Q: The target is archaeal prefoldin subunit beta: MATMDKRQQFSGMVQEHQAITQQIAALQGQLSELEATVDYVKSQPEDRAIYRNAGAVLVEVDDRASLQNDLKSTIERVSLALERYVTRENEIKSAYETLAKELEGSK

The starting antibody Fv, with heavy (HC) and light (LC) chains each numbered sequentially: VH: QVQLQQSGAELVKPGASVKLSCKASGYFFIGYYMHWVKQRPGQGLEWIGEIYSGDGDTNYNQIFEGKATLTVDKSSTTAYLQLSSLTSEDSAVYYCARQDPHTNAMEYWGQGTSVTVSS VL: DIVMTQSPSSLTVTAGEKVTMTCKSSQSLEGEWRRRRKRTWYQQIPGQPPKLLIYWAKLRQSGVPDRFTGSGSGTDFTLTISSVQAEDLAVYYCQNSSKGGYTFGVGTKLELK

Computed backbone of the complex, before any changes:
Amino acid sequence: MATMDKRQQFSGMVQEHQAITQQIAALQGQLSELEATVDYVKSQPEDRAIYRNAGAVLVEVDDRASLQNDLKSTIERVSLALERYVTRENEIKSAYETLAKELEGSK
Amino acid sequence: QVQLQQSGAELVKPGASVKLSCKASGYFFIGYYMHWVKQRPGQGLEWIGEIYSGDGDTNYNQIFEGKATLTVDKSSTTAYLQLSSLTSEDSAVYYCARQDPHTNAMEYWGQGTSVTVSS
Amino acid sequence: DIVMTQSPSSLTVTAGEKVTMTCKSSQSLEGEWRRRRKRTWYQQIPGQPPKLLIYWAKLRQSGVPDRFTGSGSGTDFTLTISSVQAEDLAVYYCQNSSKGGYTFGVGTKLELK
């Protein structure tokens, strides 16, 4: 009974941990793209036209400062979400590792 | 519980080599980076390098290239630091530390191994 | 090139006081959030190995008391202890990570009067 309960508990923890890790990876990838975009916009000469996708067309950005502020705001929101997932992952990581070790030891 | 147990103190002569060990337990060893950090007496921390325990891939602080060699043995879940051509500048405490894969933080540390190089 | 400047080198305070220590890194073109993710604080009690306190500039490691607070702005990041206790006697190290590896500050030694 105790071994079966621990295996059920472990299965649930594995699923939660996998979902959290997948979300961390997705948010990290999104941040990397946003941060690279900010860097690219910063590096462009002031007189260089910048365009963004608007569906099937490219639209010229009429205000770089507004674009940068929008990107920074999005980066902030994504970063806060990422922090929550990493914090949650750390909370369950010790229990996940402990339970995995117990089940491997018992075979 | 994650545990990093390091080998005992070493007293060695200049010009010799020494191999320090760090036995890991309580986690999936092959899924993590192991770091090595040097601390001279009364001084701060200096990063030596890192090794991924899964494939043995390494990244070194440039000043330790040629001095330090990092290896792992997956079957014994042990990481090693080899120091070559020892001088008095290599006298220090050497720590191993496990990196968190998401934060790049060194979250668990071994107790340290003291190396004393003297003639 | 990452240069870490940690200040002050030492602090002597009475129990219950608030303390702040600071690390400064080389100016970077990175955004604030990217810099925060590279910033870590460690505590080293005399005779013990370092212990992780704060990662990503402000997130406390599990088991770290909430009197320890990390923050950062621009190239500066700080560690604050809101009410110093006797067990806080230690050396505190900041750390920055980069493409080329990890750099530690020289340390701030905290002493109690």

A: All structures and binding effects here are computed predictions, not experimental findings.

Q: What happens to binding with HC histidine 102 to methionine and LC leucine 29 to tyrosine?

A: Predicted binding weakens. HC His102 packs against target Ile24 and Glu89, while LC Leu29 only grazes target Asp39. The mutant has no reliable pose, and either substitution could be responsible.

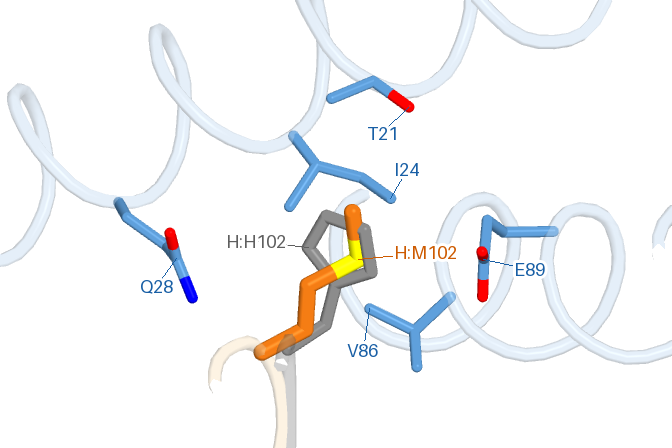
HC histidine 102 to methionine near target Ile24 and Glu89, with the old side chain gray, the new orange and target residues blue. These views use one predicted model apiece and draw its polar contacts as dashes; the text follows the consensus of the predictions, so the two can differ.

Q: Do HC histidine 102 to valine and LC arginine 37 to histidine make a better or worse binder?

A: A worse one, as modelled, with no dependable placement. Valine may be too short for His102's contacts. LC Arg37 packs on target Leu31 and forms a salt bridge with Glu35, which a shorter, mostly neutral histidine would probably lose.

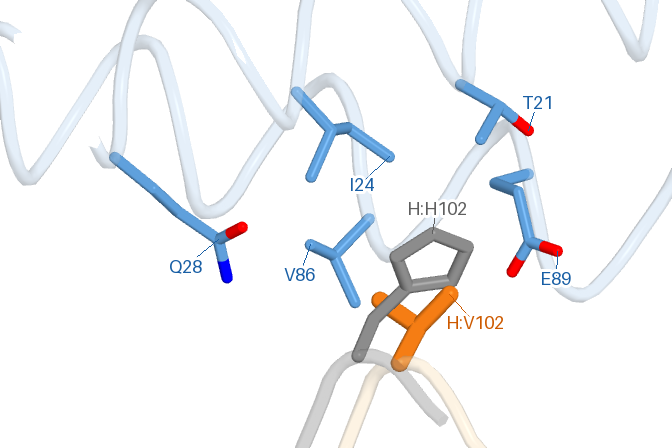
HC histidine 102 to valine near target Ile24 and Glu89.

Q: Does HC alanine 105 to threonine damage binding?

A: No, predicted binding improves, making this the running best. Neither residue touches the target steadily, so the effect may come through the shape of CDR-H3. Elsewhere, HC Arg98 loses a like-charge approach to target Lys93, and LC Tyr55 loses its hydrogen bond to target Asn90.

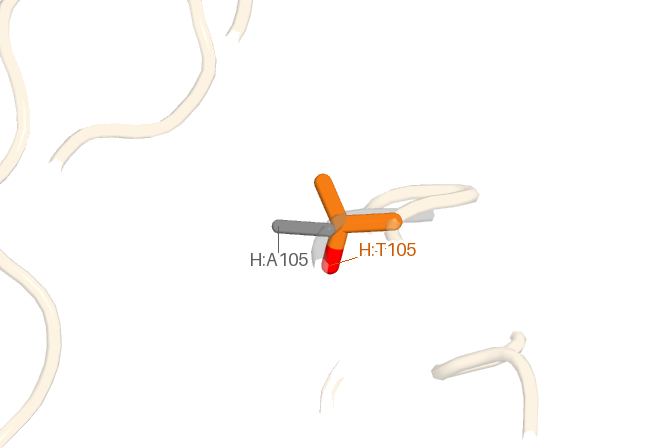
HC alanine 105 to threonine, with no target residue nearby.

Q: How is recognition affected by LC leucine 29 to methionine, tyrosine 55 to glutamate, leucine 59 to tyrosine and serine 62 to aspartate?

A: Predicted recognition suffers badly, and no convincing pose emerges. In the running best, Tyr55 and Leu59 pack on target Val86 and Glu83, while Ser62 and the Leu29 backbone hydrogen-bond to target Ser94 and Lys42. New acids may be unwelcome on this already acidic helix.

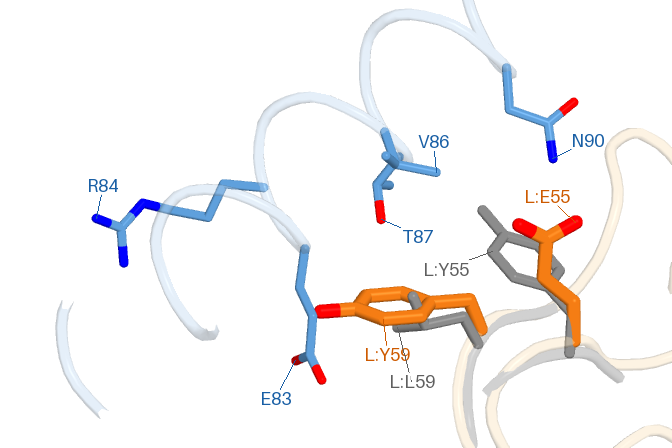
LC tyrosine 55 to glutamate and leucine 59 to tyrosine, overlaid on the earlier pose near target Glu83, Val86 and Asn90.

Q: What happens with HC histidine 102 to tyrosine?

A: Predicted binding gets much weaker, with no trustworthy pose. His102 packs on target Thr21 and Ile24 and makes a backbone hydrogen bond with Gln28. This substitution stands alone, suggesting that the larger ring fits poorly here.

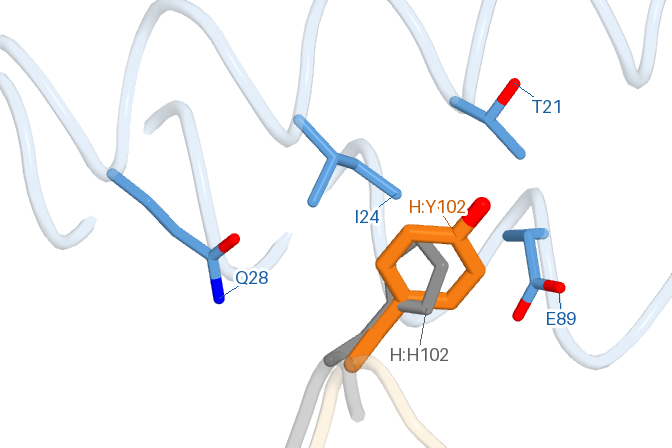
HC histidine 102 to tyrosine near target Thr21, Ile24 and Gln28.

Q: Is the binder better or worse with HC threonine 105 to alanine, LC arginine 37 to isoleucine and LC leucine 59 to isoleucine?

A: Far worse in the prediction, which cannot place it reliably. The helpful threonine is gone, and isoleucine cannot replace Arg37's salt bridge to target Glu35 or hydrogen bond to Ser79. Branching at position 59 might also disturb packing on target Glu83.

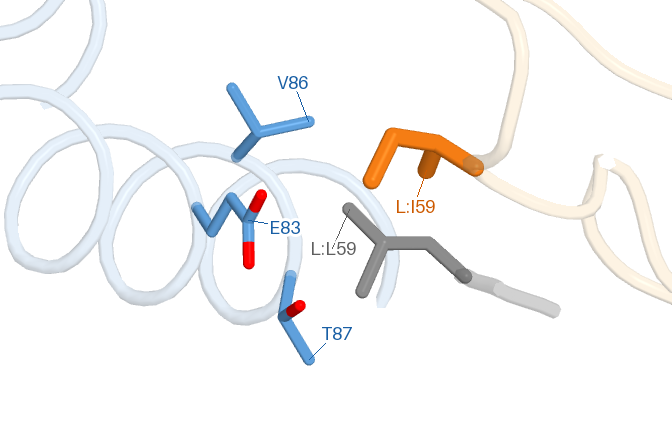
LC leucine 59 to isoleucine near target Glu83, Val86 and Thr87.

Q: Do LC glutamate 30 to aspartate and alanine 57 to valine harm binding?

A: No, modelled binding improves, and both join the running best. Neither position makes steady target contact before or after. LC Tyr55 regains its hydrogen bond to target Asn90, while LC Leu29 loses its backbone bond to Lys42 and LC Arg36 its salt bridge to Glu83. That trade doesn't clearly explain the gain.

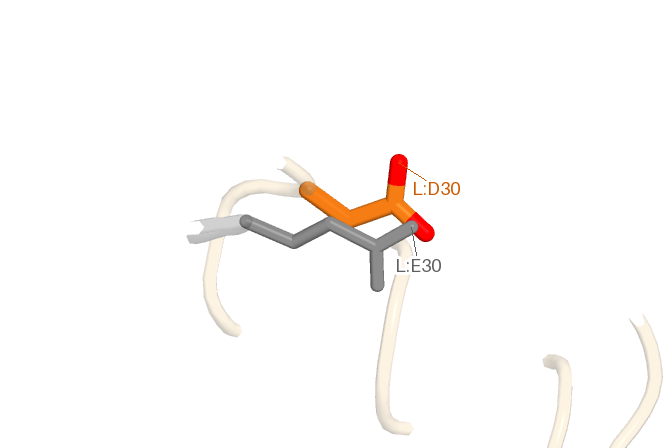
LC glutamate 30 to aspartate, with no target residue nearby.

Q: What does HC tyrosine 52 to aspartate do to recognition?

A: Predicted recognition suffers. Neither side chain in this CDR-H2 position touches the target steadily, yet LC Trp33 shifts from target Glu76 and Leu80 toward Leu31, Leu82 and a hydrogen bond with Glu35. The effect appears indirect.

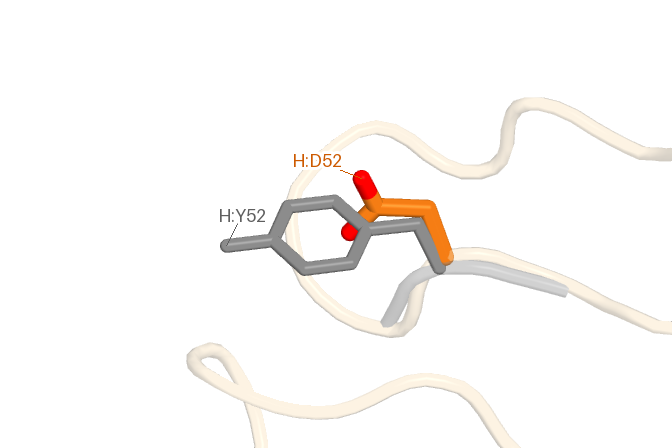
HC tyrosine 52 to aspartate, with the old binder overlaid on the new pose and no target residue nearby.

Q: What happens with HC tyrosine 108 to methionine, LC tyrosine 55 to glutamine and LC leucine 59 to phenylalanine?

A: Expected binding falls sharply, and the pose becomes uncertain. Tyr108 only brushes target Glu97, whereas Tyr55 packs on Val86 and bonds to Asn90, and Leu59 rests on Glu83. Losing the Tyr55 ring or crowding position 59 seems the likelier cause.

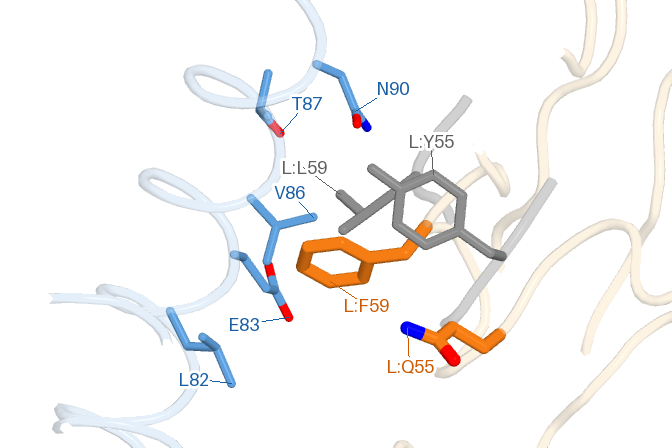
LC leucine 59 to phenylalanine and tyrosine 55 to glutamine near target Glu83, Val86 and Asn90.

Q: Do LC leucine 29 to isoleucine and lysine 58 to alanine make it better or worse?

A: Neither; predicted binding stays comparable, and the running best stands. Isoleucine skims target Lys42 as leucine does, and alanine gives up only a marginal contact with target Glu83.

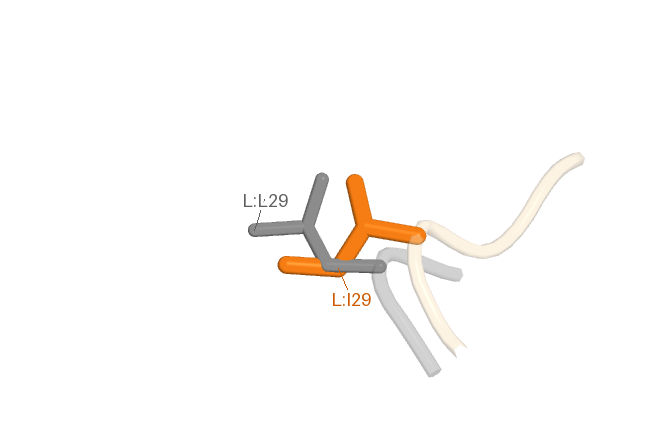
LC leucine 29 to isoleucine, with no target residue close enough to draw.

Q: Is binding damaged by HC glycine 31 to aspartate, tyrosine 52 to aspartate and aspartate 57 to asparagine, plus LC lysine 58 to serine?

A: No, it is predicted to improve, and all are carried forward. None of the new residues contacts the target steadily. HC His102 and LC Ser62 lose hydrogen bonds to target Glu89 and Ser94, and HC Arg98 again nears target Lys93, so contacts don't explain the gain. Asp52 is unfavorable alone, so its effect may depend on its companions.

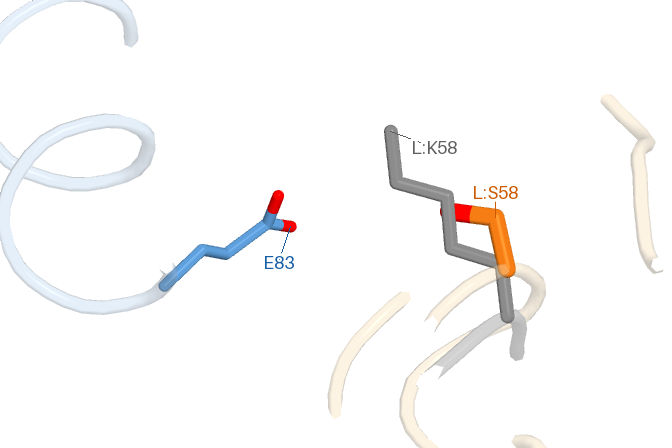
LC lysine 58 to serine near target Glu83.

Q: How does LC serine 62 to threonine affect recognition?

A: Modelled recognition is essentially the same, so serine stays. Both barely reach target Asn90. HC Phe28 gains packing on target Ala100, while HC His102 loses its backbone bond with Gln28.

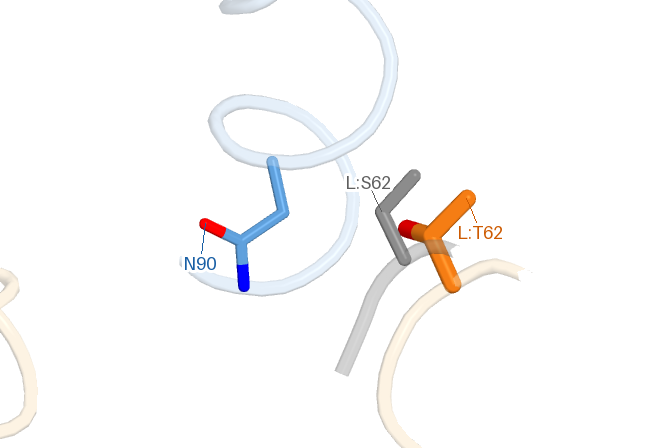
LC serine 62 to threonine near target Asn90.

Q: What happens with HC glutamate 107 to serine, plus LC arginine 36 to tyrosine, tryptophan 56 to tyrosine and serine 62 to leucine?

A: Predicted binding drops steeply, leaving no credible pose. Serine cannot keep Glu107's salt bridge to target Lys93, and tyrosine probably covers target Leu82, Glu83 and Val86 less fully than Trp56. Arg36 and Ser62 have only glancing contacts to lose.

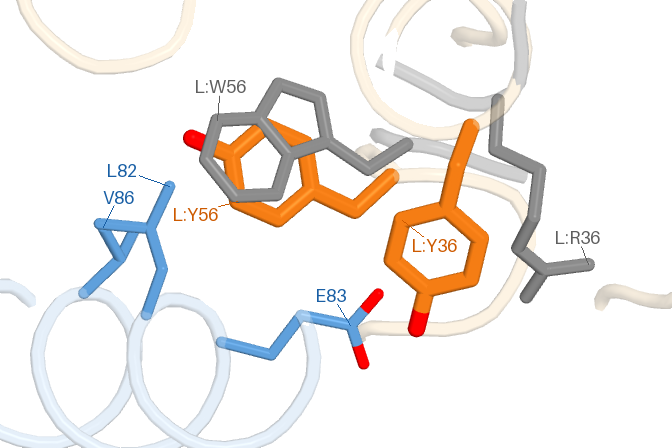
LC tryptophan 56 to tyrosine and arginine 36 to tyrosine, overlaid on the earlier pose near target Leu82, Glu83 and Val86.

Q: Do HC arginine 98 to glutamine, plus LC tyrosine 55 to histidine, tryptophan 56 to aspartate and serine 62 to histidine, make a better or worse binder?

A: A far worse one, as computed, without a reliable pose. Both aromatics packing on target Val86 are replaced, and Asp56 would put negative charge beside target Glu83. That may outweigh any relief from removing Arg98's charge near target Lys93.

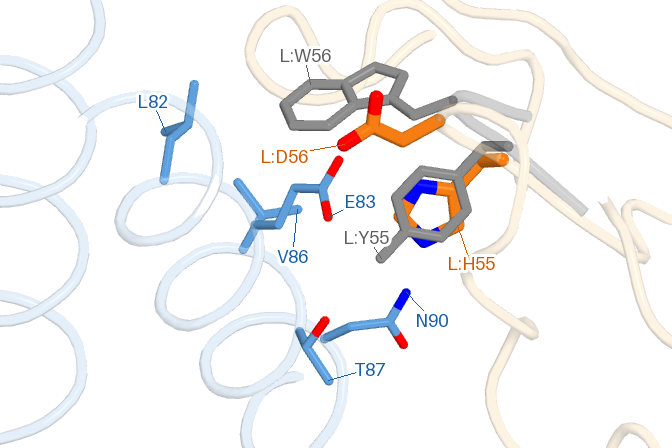
LC tryptophan 56 to aspartate and tyrosine 55 to histidine, overlaid on the earlier pose near target Leu82, Glu83 and Val86.

Q: Do HC arginine 98 to serine and LC arginine 36 to leucine damage binding?

A: Yes, predicted binding suffers greatly, and no firm placement remains. Arg98 sits near like-charged target Lys93 and Arg36 hardly touches Glu83, so these contacts don't explain it. The arginines may support their loops or complement the target's acidic surface.

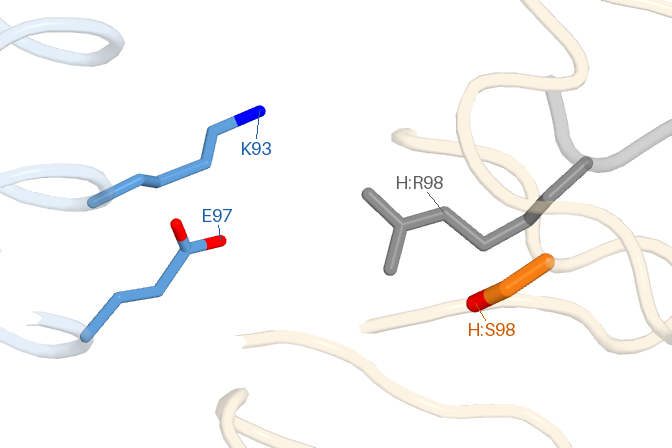
HC arginine 98 to serine near target Lys93 and Glu97.

Q: How does recognition respond to HC histidine 102 to lysine, HC tyrosine 108 to glutamate and LC serine 62 to alanine?

A: Predicted recognition improves, giving a new running best. Lys102 keeps histidine's packing on target Ile24 and Glu89 and backbone bond with Gln28, and adds a salt bridge to Glu89, despite nearing Lys93. Ala62 now packs on target Asn90 and makes a backbone hydrogen bond with it. Glu108 loses tyrosine's faint contact with target Glu97, and HC Tyr32 gains packing on Lys93. No single substitution can be credited.

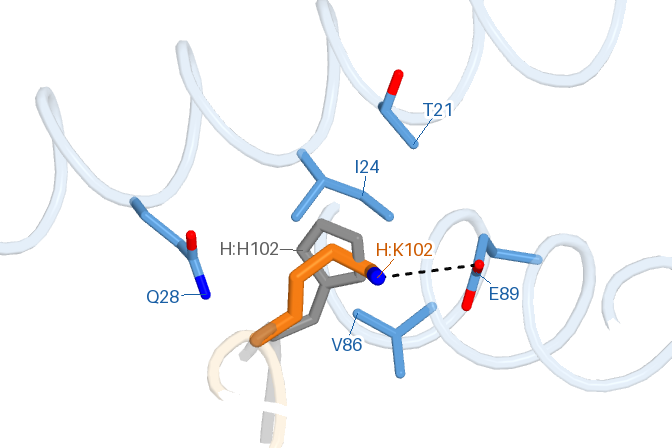
HC histidine 102 to lysine near target Ile24, Gln28 and Glu89.

Q: Which design is best overall?

A: That mutant, confidently posed and predicted to bind far better than the start: VH: QVQLQQSGAELVKPGASVKLSCKASGYFFIDYYMHWVKQRPGQGLEWIGEIDSGDGNTNYNQIFEGKATLTVDKSSTTAYLQLSSLTSEDSAVYYCARQDPKTNTMEEWGQGTSVTVSS VL: DIVMTQSPSSLTVTAGEKVTMTCKSSQSLDGEWRRRRKRTWYQQIPGQPPKLLIYWVSLRQAGVPDRFTGSGSGTDFTLTISSVQAEDLAVYYCQNSSKGGYTFGVGTKLELK

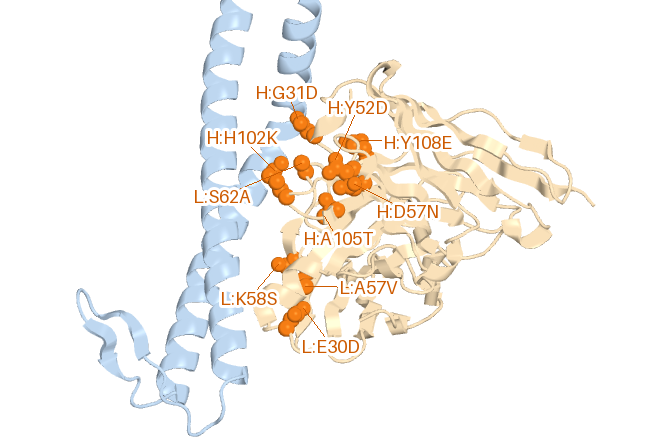
The final complex, with the target pale blue, the binder pale orange and changed side chains as orange spheres.

Q: What does this target want from a binder?

A: The predictions favor aromatic packing along its helical face: LC Trp33 against target Ile75, Glu76, Ser79 and Leu80, LC Tyr55 and Trp56 around Val86, and HC Phe28 on Ala100 and Lys101. LC Leu59 covers target Glu83, while LC Gln61 and the small Ala62 meet Asn90.

They also favor complementary charges: LC Arg34 and Arg37 for target Asp39 and Glu35, HC Lys102 for Glu89, HC Arg98 for Glu97, and HC Asp100 and Glu107 for Lys93. HC Tyr32 hydrogen-bonds to target Lys93 and Glu97.

They disfavor tyrosine at HC 102. Replacing LC Arg37, Tyr55, Trp56, Leu59 or HC Arg98 also looks risky, though that evidence comes only from combined substitutions. Positions without steady target contact, such as HC 105, can still change predicted binding.